Designing a minibinder against a streptococcal pilin isopeptide linker domain-containing protein

The binder covers a surface made mostly of β-strands on this Eubacteriales protein. One binder strand pairs with the target's N-terminal strand, another meets a strand farther along the chain, and a helix lies across a patch of acidic side chains.

Target sequence: MQRKTVRCTVLSLALATAAFARYNVTWECTPRLTFSGTTATAGLVVKAQAGASIEADLTLYRLNGSRQIEVASWSESGAVSLAFSDTVSCSRGYDYLLEVDVTVVGDGGSDYITKSASATCN

Starting binder, 68 residues: QYELEIIFDFPKGVLTVYIYKDGSFYYEFYRDEDGKSYLIFSKNRKAKSYEELIRKIARIVRRALRKV

The two are predicted to dock like this:
Amino acid sequence: MQRKTVRCTVLSLALATAAFARYNVTWECTPRLTFSGTTATAGLVVKAQAGASIEADLTLYRLNGSRQIEVASWSESGAVSLAFSDTVSCSRGYDYLLEVDVTVVGDGGSDYITKSASATCN
Amino acid sequence: QYELEIIFDFPKGVLTVYIYKDGSFYYEFYRDEDGKSYLIFSKNRKAKSYEELIRKIARIVRRALRKV
Repeated sequence: MQRKTVRCTVLSLALATAAFARYNVTWECTPRLTFSGTTATAGLVVKAQAGASIEADLTLYRLNGSRQIEVASWSESGAVSLAFSDTVSCSRGYDYLLEVDVTVVGDGGSDYITKSASATCN
Repeated sequence: QYELEIIFDFPKGVLTVYIYKDGSFYYEFYRDEDGKSYLIFSKNRKAKSYEELIRKIARIVRRALRKV
């Protein structure tokens, strides 16, 4: 079988849309990051309208100056609601960032949500 | 043993996605900083359909855009 390569150039389309976004089919999307000692708890709650499907990617980054390095990631799905929680062993003295990327698809439309929570491992 | 390799060139980074016959894919994003290249994120994932695969790749591309 022949292997294929496709190459795309992605320009930065950082259009600043400074608006309070209202969700079409999503009622709640809340990430949470907390520490107990060196153990991080990464969580996400998503609530949506009846009949909706939910896909969520969670990425936990360790921060070192301007650098962000993935230390853990998860891919989760649900119908109507999603409640996720997991723990990760972390290093003292670092700030951590949990980013969530969520797609919610319902009869009335789709929502594409990015949210974050941060915490320091003391 | 990938079937398809997609390379996304960003202003200061490269996202590469490898798609395999069995419905799995692997992605890695390297960001350039001060003449050096750093791995920012990578993972092996699966998708149950082409539609799910496209949605997952779109989220990964948006994630890479936030890191450049």

All structures and binding effects described here are predicted by computation, and none is measured. Each mutant is made from the baseline, the best design so far, and compared with it. Residues belong to the binder unless marked as the target's.

Mutant 1. Q: R55, on the helix, packs against target E55 and forms a salt bridge with it. What does R55K do? A: The mutant is expected to be a much weaker binder, and it has no reliably predicted position on the target. Lysine keeps the charge, so arginine's longer reach or broad guanidinium group probably matters.

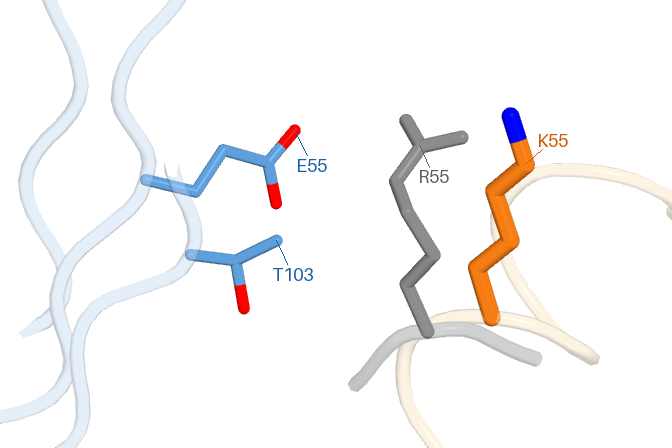
R55K beside target E55 and T103, with the old side chain gray, the new one orange and target residues blue. Throughout, dashed lines are the polar contacts of just the one model drawn; the description keeps to bonds found in a majority of the models.

Mutant 2. Q: Farther along the helix, R66 forms salt bridges with target E99 and D101, and both hydrogen-bonds to and packs against target T114. How does R66K fare? A: It is far inferior by the score, with no trustworthy model of the complex. Lysine's single amino group probably cannot engage these partners all at once as arginine does.

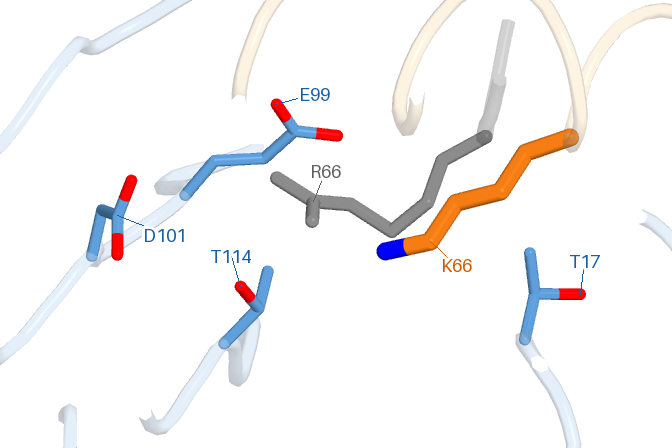
R66K with target E99, D101 and T114.

Mutant 3. Q: F8, in the first strand, rests on target C8 and V10, and F41, in the fourth, on target E70. On the helix, R59 pairs with target E55 and D57, packs against target D57 and D101 and hydrogen-bonds to target T103, while R62 only grazes target Y112. What follows from F8A/F41Q/R59K/R62L? A: The combination is computed to be highly unfavorable, and its placement is uncertain. Lost aromatic packing and the loss of R59 are both plausible causes, but the edits cannot be separated.

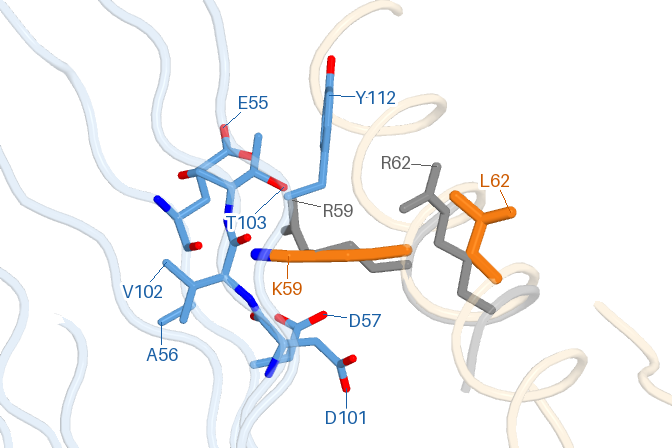
R59K and R62L overlaid on the baseline's pose, near target E55, D57, D101, T103 and Y112.

Mutant 4. Q: The helix residue R63 makes salt bridges with target D57 and D101. What is the effect of R63V? A: A much weaker binder is expected, and no dependable binding arrangement emerges. Valine is short and uncharged, so it presumably leaves those aspartates without their partner.

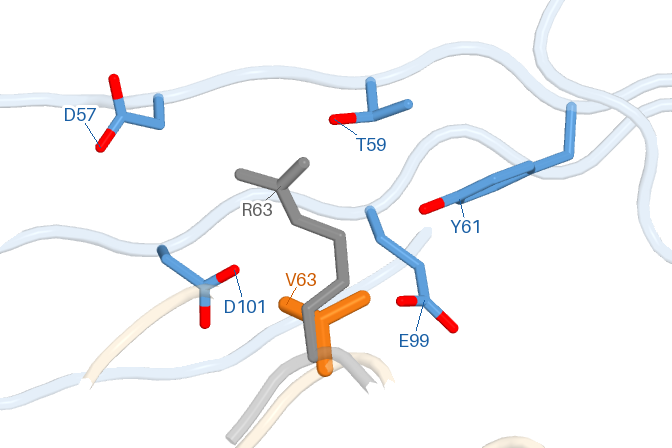
R63V with target D57, T59 and D101.

Mutant 5. Q: L4, in the first strand, packs against target K4. How does L4W compare? A: It is inferior by the score. Tryptophan still touches target K4 and also reaches target V6, so the contacts do not explain the decline. The bulky ring may fit poorly beside the paired strands.

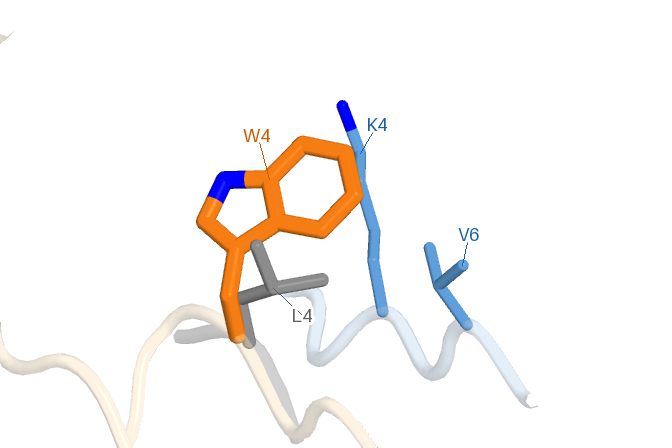
L4W with target K4 and V6.

Mutant 6. Q: R31, in the third strand, has no lasting contact with the target. What does R31A do? A: The edit is computed to be favorable and joins the baseline. Alanine makes no steady contact either, so any benefit seems indirect. Removing a positive charge from the strand that approaches target R67 is one possible explanation.

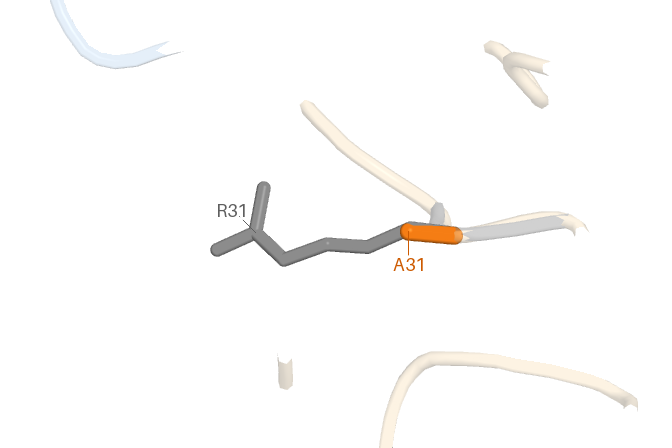
R31A, with no target residue close enough to be drawn.

Mutant 7. Q: I7, in the first strand, packs against target T5 and R7, and its backbone hydrogen-bonds to target V6 and C8. What happens with I7Y? A: The mutant is about level by the score and is not kept. Tyrosine preserves these contacts, although E5 loses its hydrogen bond to target T5. Backbone pairing may matter more here than side-chain shape.

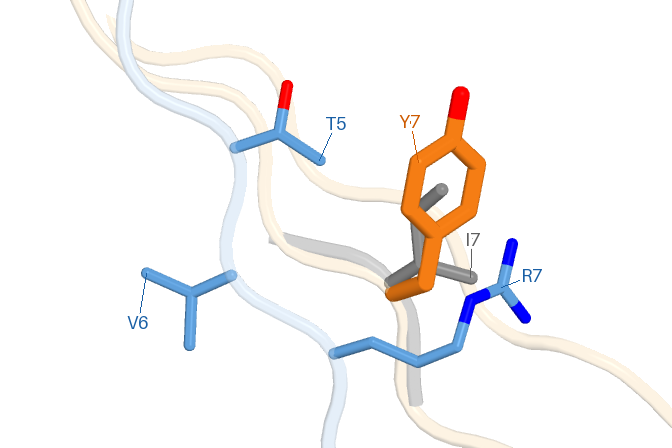
I7Y with target T5, V6 and R7.

Mutant 8. Q: E52, on the helix, sits close to the like charge of target E55. How does E52R fare? A: It is computed to be highly unfavorable. R52 does form a salt bridge with target E55, while K56 gains one with target D57 and K21 touches target M1. However, D9 stops packing against target R7, and R45 against target W74. Another arginine beside R55 may disturb the wider fit, though the contacts do not clearly account for so large a drop.

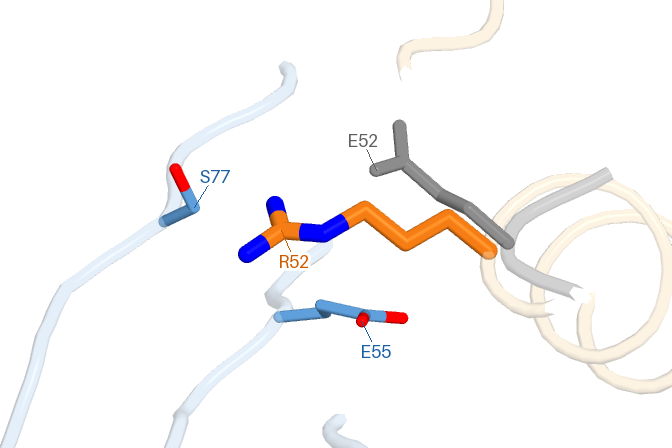
E52R with target E55 and S77.

Mutant 9. Q: At the N-terminus, Q1 brushes target R3. In the first strand, L4 packs against target K4, E5 pairs with the backbone of target K4 and V6 and hydrogen-bonds to target T5, and F10 rests on target V10. What does Q1T/L4G/E5Y/F10D do? A: This mutant is expected to be a far weaker binder and cannot be placed with confidence. Glycine may loosen the strand, and aspartate is a poor neighbor for valine, but no single edit can be blamed.

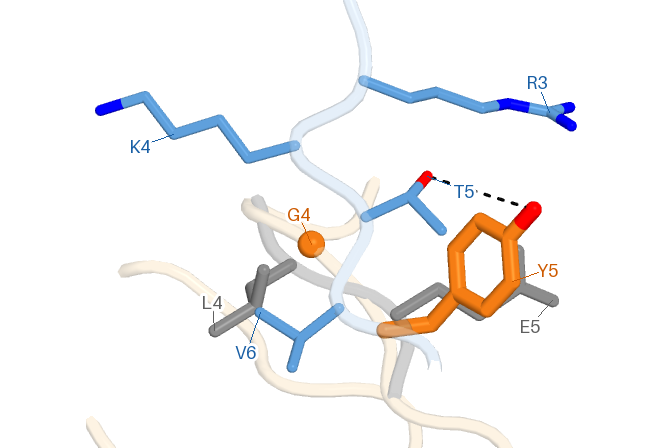
E5Y and L4G with target R3, K4, T5 and V6.

Mutant 10. Q: R63 bridges target D57 and D101 from the helix. What is the result of R63K? A: The mutant is far inferior by the score. K63 hydrogen-bonds to target T59 instead of pairing with the aspartates. Elsewhere, R45 leaves target S73 and W74 for target D57, K43 bonds to target S73, and S42 loses its bond to target E70. Taken with the valine result, this suggests that the site needs arginine's reach and geometry as well as its charge.

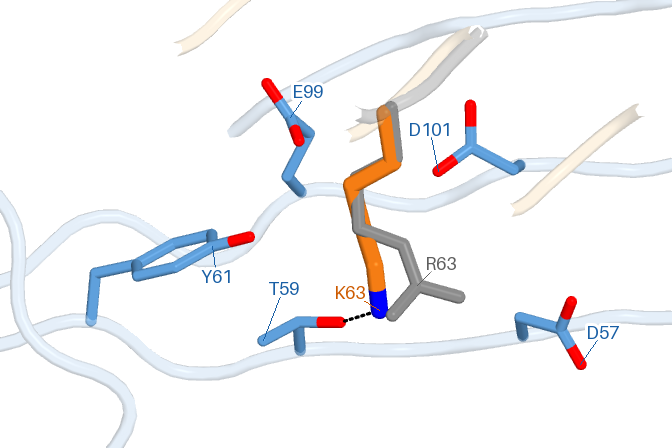
R63K with target D57, T59 and D101.

Mutant 11. Q: L65, near the end of the helix, packs against target V10. How does L65V compare? A: The edit is computed to be roughly neutral, and the baseline stands. Valine touches target L13 instead, apparently trading one hydrophobic contact for another.

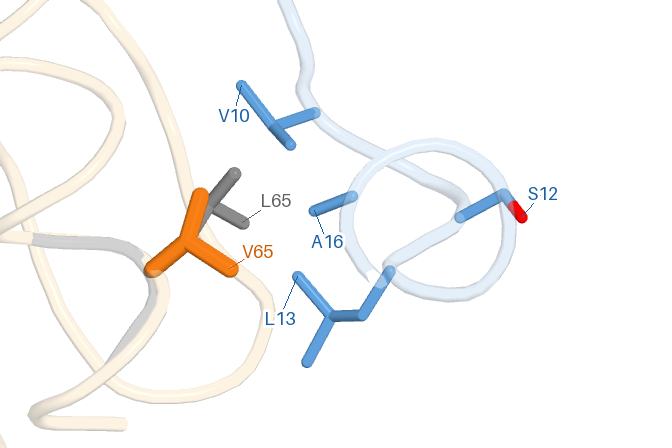
L65V with target V10 and L13.

Mutant 12. Q: E5 pairs with the target's N-terminal strand and hydrogen-bonds to target T5. In the fourth strand, Y38 packs against target R67, and R45 contacts target S73, W74 and S75. L65 touches target V10. What follows from E5A/Y38D/R45Q/L65V? A: The mutant is expected to be a stronger binder, and all four edits are carried forward. A5 keeps the backbone pairing and the packing on target T5, D38 forms a salt bridge with target R67, Q45 only skims target D57 and S75, and V65 meets target L13. I40 also gains packing on target R67, and K43 bonds to target S73. The new charge pair is a plausible contributor, but only L65V has been tried alone, and it made little difference.

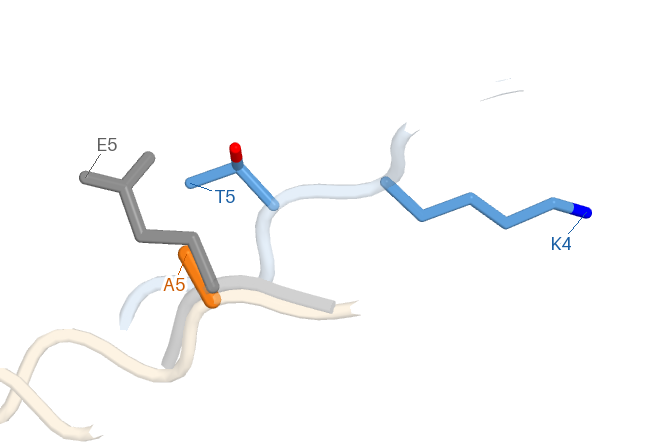
E5A with target K4 and T5.

Mutant 13. Q: The N-terminal Q1 grazes target R3, and D32, in the third strand, grazes target R67. K43, in the fourth, bonds to target S73 and packs against target S73 and W74, while the helix's R63 bridges target D57 and D101. How does Q1M/D32H/K43A/R63H fare? A: It is computed to be highly unfavorable, with no convincing docked structure. Short, mostly neutral histidine at position 63 is a likely culprit given the earlier replacements there, though the other edits may contribute.

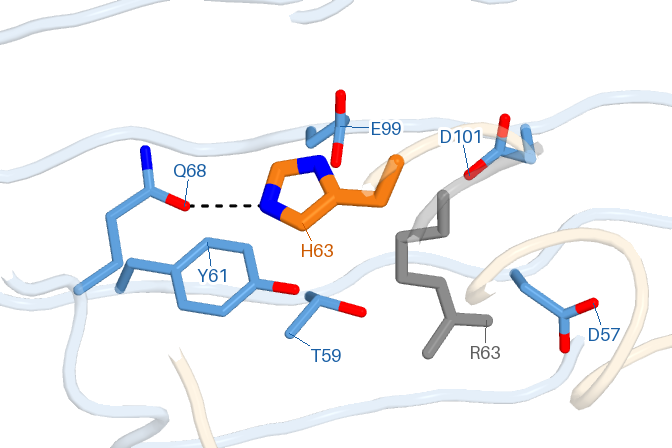
R63H with target D57, T59 and D101.

Mutant 14. Q: With A5 now nearby in the first strand, I7 still packs against target T5 and R7 and pairs with target V6 and C8. What does I7Y do in this baseline? A: Predicted binding is essentially unchanged, and isoleucine stays. Tyrosine makes the same contacts, again suggesting that either side chain suits this spot.

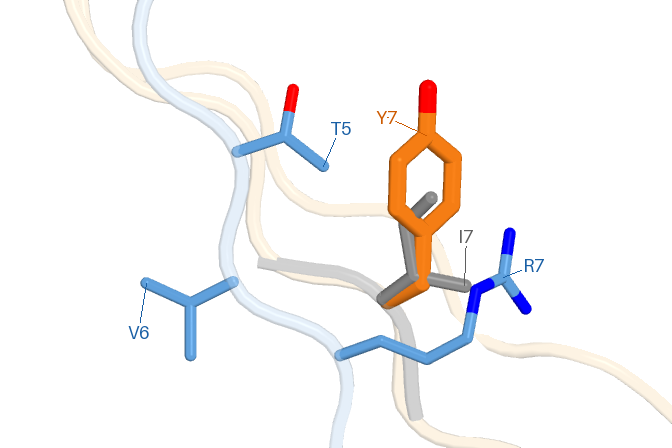
I7Y in the updated baseline, with target T5, V6 and R7.

Mutant 15. Q: I40, in the fourth strand, packs against target R67 and pairs with the backbone of target E70. On the helix, E52 lies near target E55, R59 contacts target E55, D57, D101 and T103, and R66 engages target E99, D101 and T114. What happens with I40L/E52D/R59F/R66Y? A: A much weaker binder is expected, and how it would sit on the target is unresolved. Aromatic rings cannot replace the arginines' salt bridges, which probably explains much of the loss, though no edit is isolated.

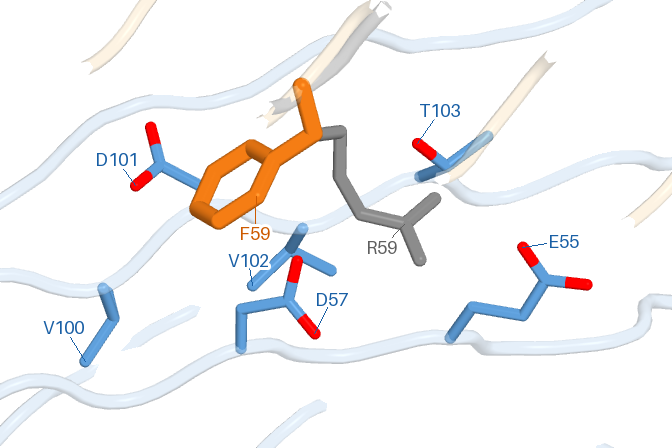
R59F overlaid on the baseline's pose, with target E55, D57, D101 and T103.

Mutant 16. Q: K56, on the helix, hydrogen-bonds to target S75. What is the effect of K56A? A: The mutant is superior by the score and becomes the baseline. A56 has no steady target contact, but Q45 now hydrogen-bonds to target S75, and both Q45 and K43 pack against it. R55 loses its packing on target E55 while keeping the salt bridge. Removing the lysine may give the fourth strand room to settle against the target.

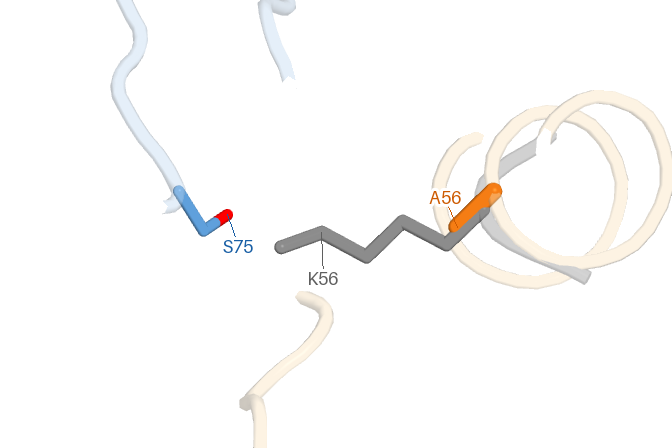
K56A with target S75.

Mutant 17. Q: A5, in the first strand, pairs with target K4 and V6 and packs against target T5. A31, in the third, brushes target R67. In the fourth, S42 makes a backbone hydrogen bond to target E70, and Q45 bonds to target S75. How does A5E/A31R/S42G/Q45R compare? A: It is computed to be unfavorable. E5 regains its bond to target T5, G42 keeps the backbone bond, R45 contacts target D57 and S75, and R31 finds no steady partner. Meanwhile, E33 loses its salt bridge with target R67, and K43 its packing on target S73 and W74. Undoing R31A and adding a flexible glycine could both contribute, but their shares are unknown.

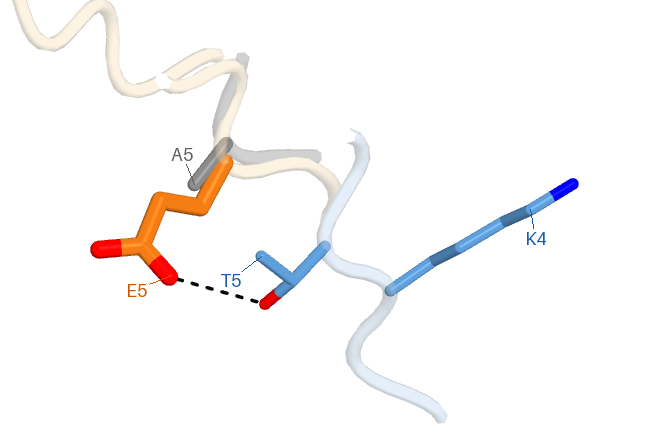
A5E with target K4 and T5.

Mutant 18. Q: D38, in the fourth strand, forms a salt bridge with target R67. On the helix, R55 contacts target E55 and V105, R59 engages target E55, D57 and D101 through T103, and R62 skims target T17. What does D38Y/R55S/R59K/R62K do? A: The mutant is far inferior by the score, and the modelled complex is unreliable. Losing R55 could be enough, since even lysine was a poor substitute, but the edits at positions 38 and 59 may also cost salt bridges.

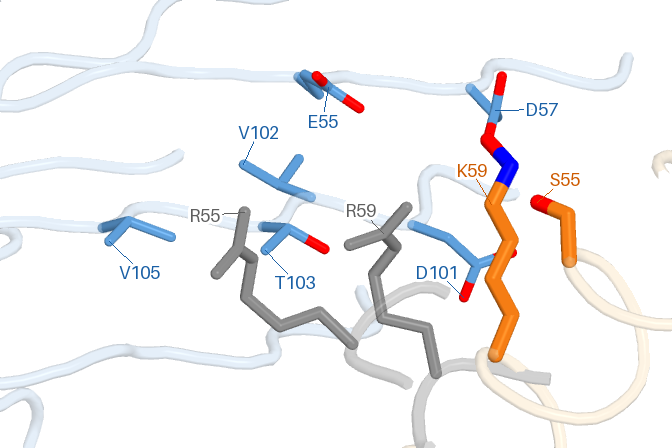
R59K and R55S with target E55, D57, D101, T103 and V105.

The best design overall is mutant 16, which carries E5A/R31A/Y38D/R45Q/K56A/L65V. It is expected to be a much stronger binder than the starting design, and its interface is predicted with confidence.

Final binder sequence: QYELAIIFDFPKGVLTVYIYKDGSFYYEFYADEDGKSDLIFSKNQKAKSYEELIRAIARIVRRAVRKV

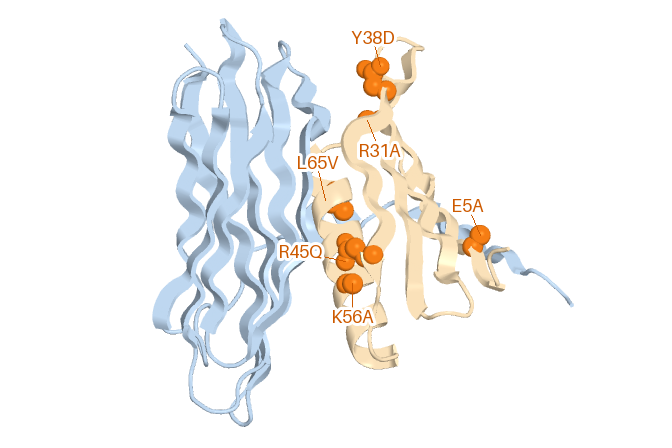
The whole final complex, with the target pale blue, the binder pale orange and side chains that differ from the start shown as orange spheres.

For this target, the predictions favor a row of helix arginines at positions 55, 59, 63 and 66, facing target E55, D57, E99 and D101. Even lysine is a poor substitute at 55, 63 and 66. The case for R59 is less direct, because it changes only alongside other edits.

The favored design also pairs its first strand with target K4 through V10, with hydrophobic L4, F8 and F10 alongside and D9 meeting target R7. Position 7 accepts isoleucine or tyrosine, and position 65 leucine or valine. Acidic E33 and D38 face target R67, the backbone at I40 and S42 bonds to target E70, and polar K43 and Q45 meet target S73 through S75, although none of these residues is tested alone.

The predictions prefer alanine to the long basic side chains at positions 31 and 56. They argue against tryptophan at 4, arginine at 52 and replacing the helix's salt-bridging arginines.